# Mutating a minibinder against a Microbacteriaceae transferase

The target is a transferase from Microbacteriaceae, possibly a single domain of it.

Target sequence: MARIWEEVETDSGEVSRYRRHGNGRGFVAPGAMVDATAFLDERSYVEKGARVGARAFIGAGSWIESGATVGVGAFIGANVRVGADARIGAGARLGSHSRIGSDVTISPGMRVPSDERIASGSVVRHPHEHPTAA

Starting binder sequence: MSAWDKLSEEEQEERIEEELAKIRSELAAMRAAGASSRERYDKAFEMSSAFAKAQGKSSVQGELGERLYDDQ

Predicted structure:
């Protein structure tokens, strides 16, 4: 990818500046910190102040809001919203279309089913890693 | 203008399914050998990343990951 950054008009009409991430071409706002090994789908967004750890996977259409943290090796499915300042633990898996509220904490290794909604401010502690995962 | 983009959708799907089979076979062997969930995830991530790079199209990694990990 030759471009350093691209301008994107938001739903509110505001124009935001993003750069394309090398692995997957997802959008990364200024001030976001995304590990080079993380995969960001070309239609995913990582907002200012957000952090994405090594070998994390951000699926198509997903949005990592300002200040959120995606832990090392976490999997974020398609069309997921991760709210501002949420902390997604290492190795956690968020199913497609799930919605994580602001200031949520998801424990390492936890699985959140597809279409699930986690209310803002929740702390989800117990890892739900199932033995049948491939 | 990658070689991947010159393939038909049916050809792309065939290549994806072939690579998925290879990855799933490797993960099964690792599981039988006692590898942790983290170790298996990292291997699949590495294999899918390498395959996508070989195809010259990063979106291929997304296709593989979705099928490997997303429980739709």
């Amino acid at each position: 990818m030759a471009r350093i950054w691209e301008e994107v008009e938001t739903d509110s009409g505001e124009v935001s500046r993003y750069r394309r991430h090398g692995n997957g071409r997802g959008f990364v706002a200024p001030g976001a910190m995304v590990d080079a090994t993380a995969f960001l789908d070309e239609r995913s967004y990582v907002e200012k102040g957000a952090r994405v750890g090594a070998r994390a996977f951000i699926g198509a259409g997903s949005w990592i809001e300002s200040g959120a943290t995606v832990g090392v090796g976490a999997f974020i499915g398609a069309n997921v919203r991760v709210g501002a300042d949420a902390r997604i633990g290492a190795g956690a898996r968020l199913g497609s279309h799930s919605r994580i509220g602001s200031d949520v904490t998801i424990s390492p290794g936890m699985r959140v089913p597809s279409d699930e909604r986690i209310a803002s401010g929740s702390v989800v502690r117990h890892p739900h890693e199932h033995p049948t995962a491939a | 203008m990658s070689a991947w983009d010159k393939l038909s959708e049916e050809e792309q799907e065939e290549r994806i399914e072939e690579e998925l089979a290879k990855i799933r076979s490797e993960l099964a062997a690792m599981r039988a050998a006692g590898a942790s969930s983290r170790e298996r995830y990292d291997k699949a991530f590495e294999m899918s990343s390498a395959f996508a790079k070989a195809q010259g199209k990063s979106s291929v990694q997304g296709e593989l990951g979705e099928r490997l990990y997303d429980d739709q």

All structures and binding outcomes here are computational predictions, and none has been measured.

1. Q: The starting binder is the first reference, and its Glu9, in helix 1, has no lasting target contact. What does E9P do? A: It is predicted to impair binding and is dropped. Pro9 makes no contact either, but the binder's Asp70 and Asp71 lose hydrogen bonds involving backbone atoms, to target Ser96 and Ser114 respectively. Proline may disturb the helix, though the contacts do not explain such distant effects.

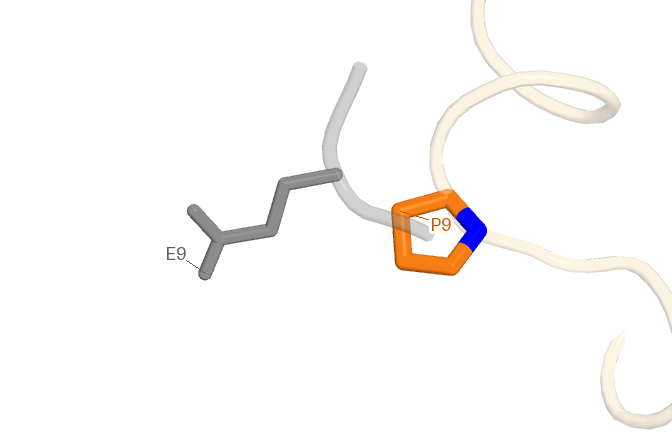
E9P, with no target residue near enough to draw; close-ups show old side chains in gray, new ones in orange and target residues in blue. Here and below, any dashes link polar atoms that lie close in one sampled model; some don't hold up in repeat predictions, and the text doesn't count them.

2. Q: In binder helix 2, Ser37 has no stable contact and Arg40 only grazes target Ala133. How does S37G+R40K fare? A: It comes out behind in the prediction. Neither new residue holds a contact, and the bond from binder Asp71 to target Ser114 disappears. Glycine could loosen the helix, but the two effects cannot be separated.

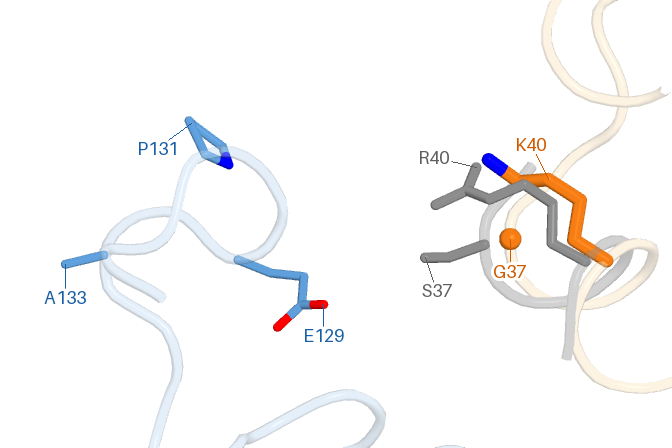
S37G+R40K, with target Glu129, Pro131 and Ala133.

3. Q: The backbone of binder Asp71, in the terminal loop, hydrogen-bonds to target Ser114. What follows from D71N? A: Predicted binding is about the same, and the reference stays. Asn71 keeps no regular contact, suggesting that this bond contributes little.

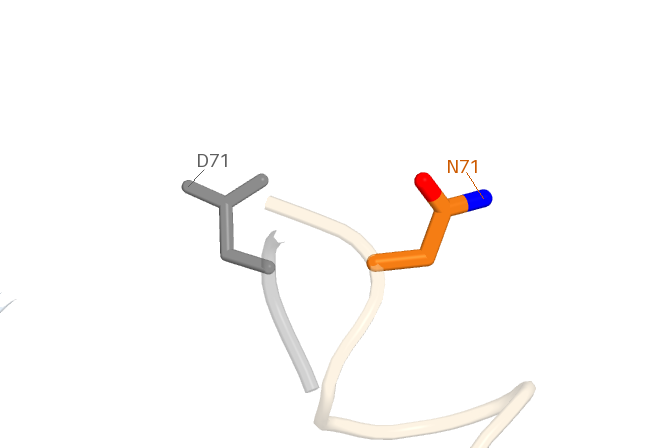
D71N, with no target residue within drawing range.

4. Q: In binder helix 3, Gly65 brushes target Phe57 and Phe75, while Tyr69 rests against Phe75 and Arg93. What about G65W+Y69W? A: The variant is a far poorer predicted binder, with no reliable placement on the target. Two large indole rings may overcrowd this aromatic patch, although this step cannot say which matters more.

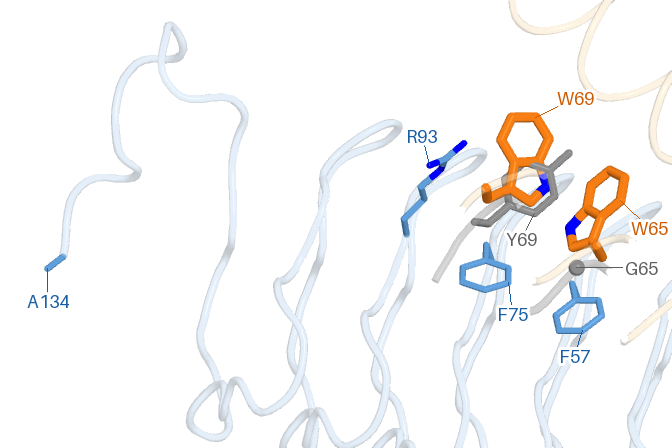
G65W+Y69W, with target Phe57, Phe75 and Arg93.

5. Q: Binder Ser49, in helix 2, makes no lasting contact, and Tyr69 lies against target Phe75 and Arg93. How does S49Q+Y69F compare? A: It comes out ahead in the prediction and becomes the reference. Gln49 hydrogen-bonds to the backbone of target Thr37, probably helped by its longer reach. Phe69 keeps Phe75 but not Arg93, and binder Asp71 loses its bond to Ser114. Either mutation could supply the gain.

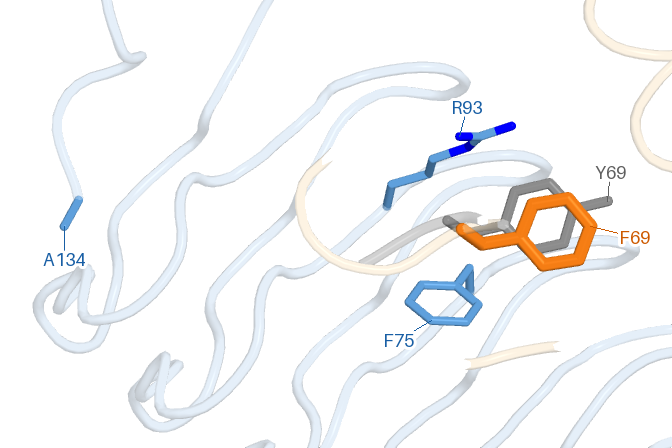
Y69F, with target Phe75, Arg93 and Ala134.

6. Q: Binder Phe69 now sits against target Phe75. What is the effect of F69N? A: The modelled interaction gets much weaker, and no dependable binding position emerges. A small polar amide presumably cannot replace an aromatic ring against this hydrophobic surface.

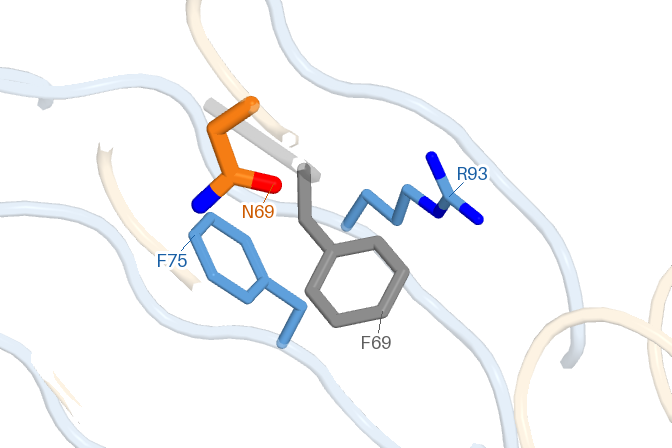
F69N, overlaid on the earlier design's pose, with target Phe75 and Arg93.

7. Q: Binder Glu66, in helix 3, only skims target Phe57. What does E66M do? A: It is predicted to improve binding and is carried forward. Met66 nestles against target Phe57, Phe75, Gly77 and Ala78, a largely nonpolar patch that likely suits a flexible hydrophobic chain better than a carboxylate. A close approach of like charges, binder Arg38 and target Arg55, also disappears.

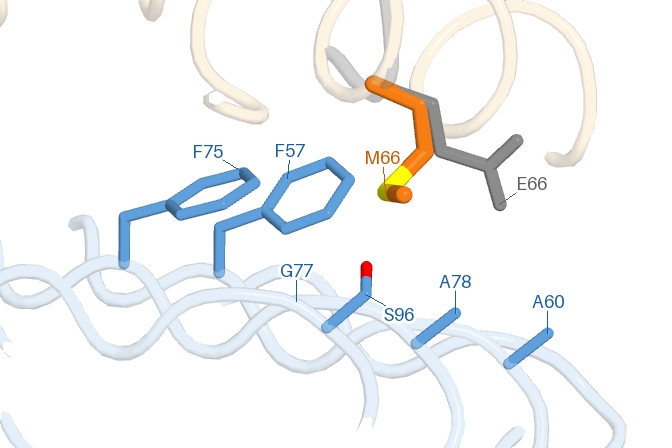
E66M, with target Phe57, Phe75, Gly77 and Ala78.

8. Q: In binder helix 2, Arg38 grazes target Val72 and Ala90, and Glu46 holds no contact. How does R38Q+E46D fare? A: It is superior by the score and becomes the reference. Gln38 lightly touches target Gly73 and Gly91. Asp46 lies against target Arg55 and forms a salt bridge with it, while binder Asp42 loses its own. Better charge matching around Arg55 is a plausible cause, but neither mutation is tested alone.

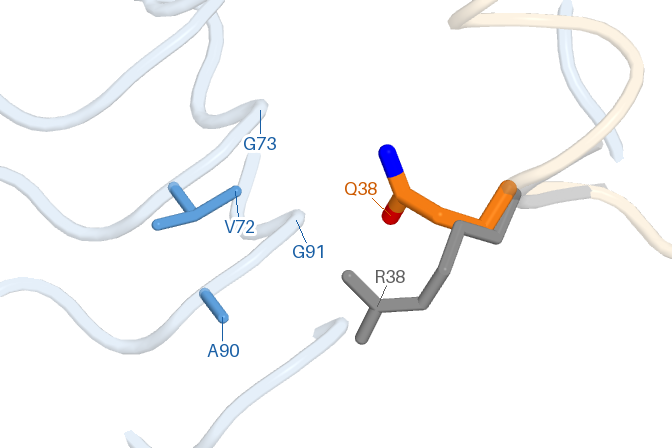
R38Q, with target Val72, Gly73, Ala90 and Gly91.

9. Q: Binder Tyr41, in helix 2, hydrogen-bonds to the backbone of target Arg55 and leans on Arg55 and Gly73. Gly62, in helix 3, brushes target Phe39 and Phe57. What about Y41F+G62S? A: The pair is predicted to impair binding. Phe41 contacts target Gly73 and Phe75, while Ser62 meets Phe39 and hydrogen-bonds to target Asp41. The bond to Arg55 is gone, as is binder Gln49's to Thr37. Losing the tyrosine hydroxyl may cost more than serine adds, or serine may itself crowd the interface.

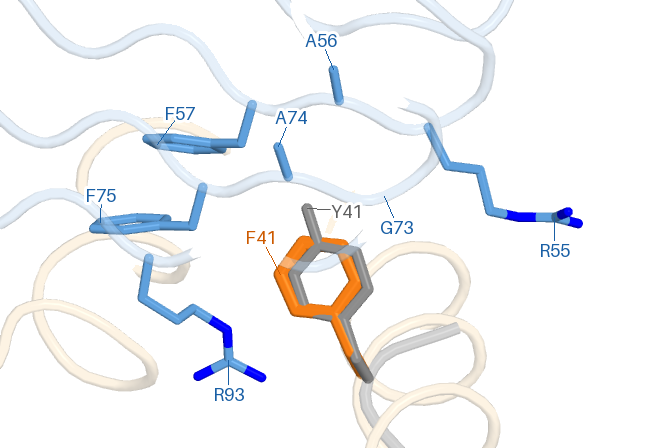
Y41F, with target Arg55, Gly73 and Phe75.

10. Q: Binder Gly65 lies in light contact with target Phe57 and Phe75. What does G65W do alone? A: It falls far behind in the prediction. Trp65 does press against both rings, but the binder shifts. Its Phe45 leaves target Thr37 and Ala38, and its Tyr41 stops packing against Arg55. New contacts, including a restored Asp42 salt bridge to target Arg55, do not compensate. Glycine probably allows a close approach that bulk prevents.

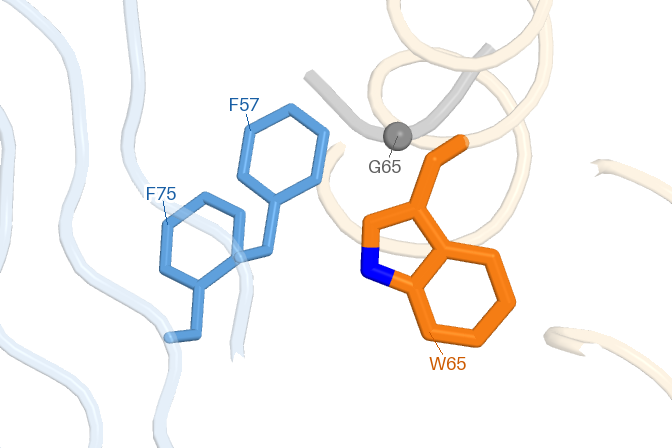
G65W, with target Phe57 and Phe75.

11. Q: Binder Phe45, in helix 2, covers target Thr37, Ala38, Phe39 and Arg55, and Gly65 skims Phe57 and Phe75. How does F45L+G65A compare? A: It is greatly inferior by the score. Ala65 meets Phe57, but Leu45 hardly reaches Arg55 and misses the other three. Binder Gln49 loses its Thr37 bond, and Tyr41 moves toward target Ala74 and Phe75. Leucine seems too small for the site, though alanine may share the blame.

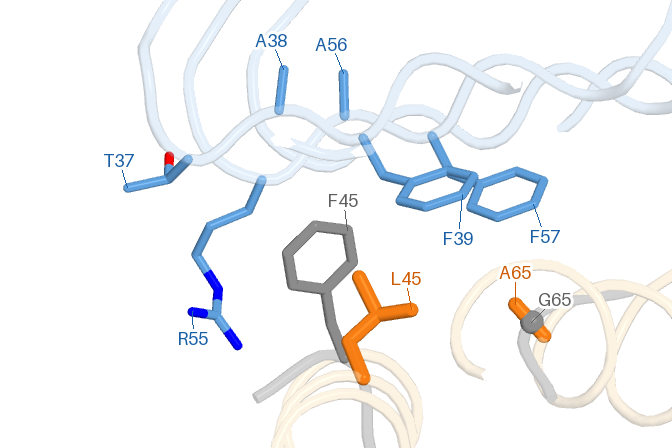
F45L+G65A, with target Thr37, Ala38, Phe39, Arg55 and Phe57.

12. Q: Binder Tyr41 engages target Arg55 and Gly73, while Met66 covers Phe57, Phe75, Gly77 and Ala78. What follows from Y41M+M66Q? A: The modelled interaction becomes much weaker. Met41 contacts target Arg93 instead, and Gln66 only grazes Phe57 and Ala78. Binder Gln61 gains a hydrogen bond to target Asn23, but Phe45 loses Thr37. Giving up both a backbone hydrogen bond and nonpolar packing likely explains the decline.

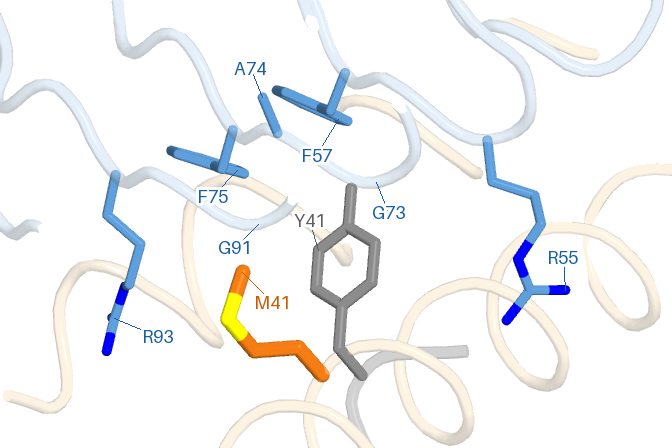
Y41M, with target Arg55, Gly73 and Arg93.

13. Q: Binder Asp70, in helix 3, touches target Phe75 and hydrogen-bonds to Ser96. What does D70N do? A: The prediction is essentially unchanged, so Asp70 stays. Asn70 makes the same contacts, suggesting that shape and hydrogen bonding matter more here than charge.

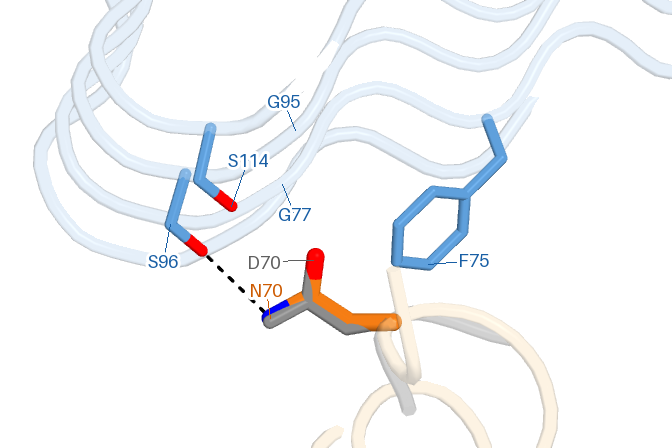
D70N, with target Phe75, Ser96 and Ser114.

14. Q: Binder Phe45 spans target Thr37 to Phe39 and Arg55, and Met66 lies over Phe57, Phe75, Gly77 and Ala78. What about F45E+M66L? A: This is a much poorer predicted binder, and its position on the target is unresolved. Glutamate puts charge where a ring was packed, and branched leucine may fit less easily than methionine. Their separate costs are unknown.

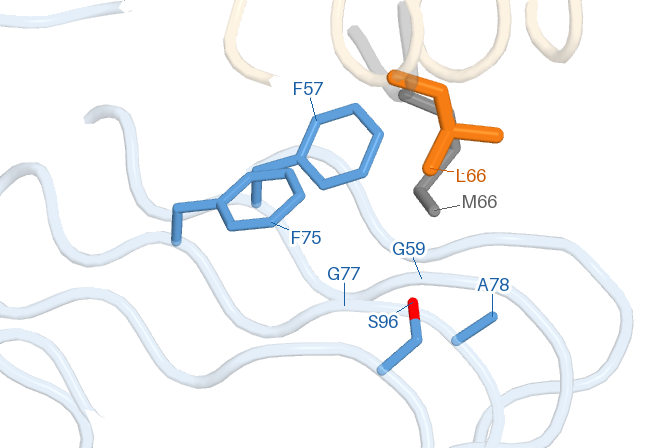
M66L, superimposed on the earlier design's pose, with target Phe57, Phe75, Gly77 and Ala78.

15. Q: In binder helix 3, Ser58 hydrogen-bonds to the backbone of target Gly24, and Phe69 contacts Phe75. How does S58K+F69Y fare? A: It comes out far behind in the prediction. Lys58 bonds to the backbone of target Gly22 instead, Tyr69 keeps Phe75, and binder Asp71 gains a bond to Ser114. Lysine may sit poorly near target Arg25, or the tyrosine hydroxyl may be unwelcome, but the contacts do not explain so large a drop.

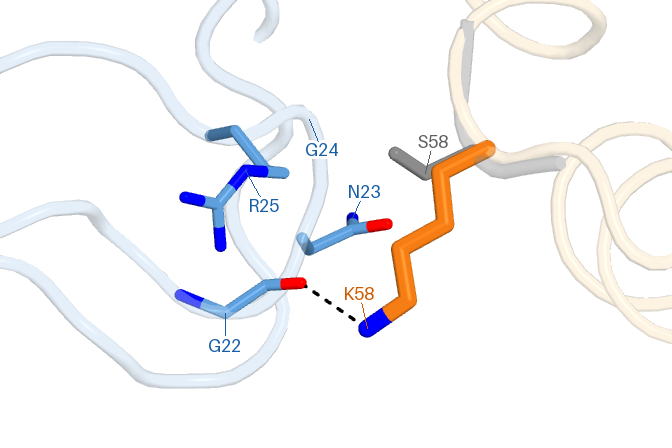
S58K, with target Gly22, Asn23, Gly24 and Arg25.

16. Q: Binder Phe45 rests on target Thr37, Ala38, Phe39 and Arg55, and Ser58 bonds to Gly24. What does F45L+S58E do? A: It is predicted to impair binding severely. Glu58 preserves the Gly24 bond, but Leu45 retains only Arg55. Binder Gln49 again loses Thr37 and Tyr41 its packing against Arg55, although Asp42 regains its salt bridge. The repeated pattern points to leucine, without clearing glutamate.

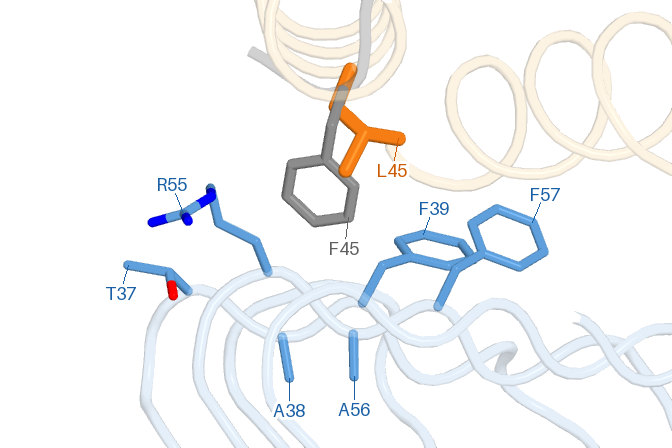
F45L, with target Thr37, Ala38, Phe39 and Arg55.

17. Q: Binder Phe45 occupies the site beside target Phe39 and Arg55, whereas Leu68, in helix 3, has no regular target contact. How does F45M+L68N compare? A: It is far inferior by the score, with no trustworthy bound arrangement. Methionine lacks the broad, flat face of the ring, and asparagine could destabilize helix 3. Either may be responsible.

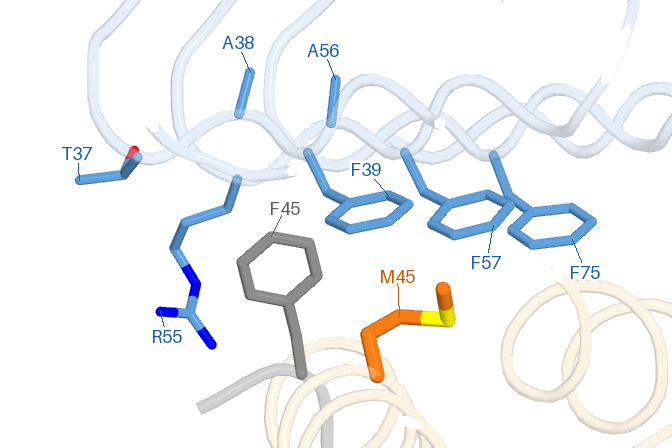
F45M, with target Thr37, Ala38, Phe39 and Arg55.

18. Q: Binder Leu27, in helix 1, holds no target contact, and Gly65 brushes target Phe57 and Phe75. What follows from L27F+G65R? A: The modelled interaction weakens sharply, and the binder cannot be placed with confidence. A long, charged arginine probably finds no room at position 65, consistent with step 10, though Phe27 might also disturb the binder's fold.

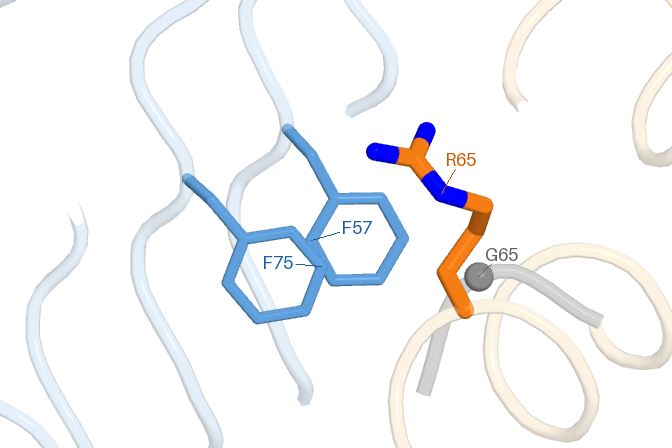
G65R, with target Phe57 and Phe75.

19. Q: Binder Arg40 now has no lasting contact, while Phe45 covers target Thr37, Ala38, Phe39 and Arg55. What does R40D+F45L do? A: It is a poorer predicted binder, though by less than the other Leu45 variants. Asp40 holds no contact, and Leu45 keeps only Arg55. Binder Asp42 gains a salt bridge and a backbone hydrogen bond to Arg55, and Tyr41 trades packing on Arg55 for Phe75. Gln49 loses its Thr37 bond once more, suggesting that the Phe45 ring helps position its neighbours.

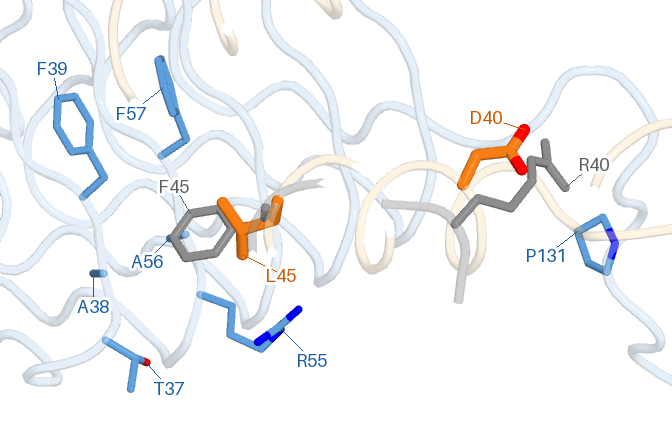
R40D+F45L, with target Thr37, Phe39, Arg55 and Pro131.

The best design is the reference from step 8, carrying R38Q+E46D+S49Q+E66M+Y69F. It is a far better predicted binder than the start, and its interface is modelled with confidence.

Final binder sequence: MSAWDKLSEEEQEERIEEELAKIRSELAAMRAAGASSQERYDKAFDMSQAFAKAQGKSSVQGELGMRLFDDQ

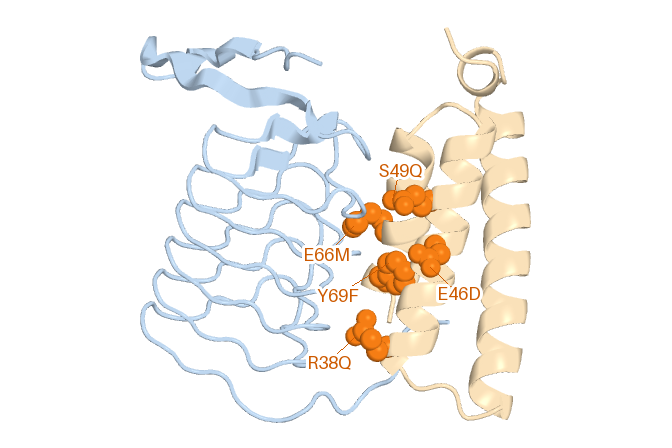
The whole final complex, with the target in pale blue, the binder in pale orange and side chains that differ from the start as orange spheres.

Against this target, the predictions favor nonpolar packing from binder helix 3 onto target Phe57 and Phe75. That means methionine at 66, an aromatic ring at 69, preferably phenylalanine, and glycine at 65 to leave room. At 70, aspartate or asparagine can hydrogen-bond to target Ser96.

On helix 2, they favor Phe45 across target Thr37 to Phe39, with Tyr41 and Gln49 bonding to the target backbone and Asp46 pairing with target Arg55. Ser58 and Gln61 complete the interface at target Gly24 and Phe39. The support for positions 41, 45, 46, 49 and 58 comes only from paired mutations, so it is less certain.

The predictions argue against bulk at 65, polar or charged residues at 66, a small polar residue at 69, losing the ring at 45, and proline in helix 1. Extra contacts appear not to help when they displace the existing ones.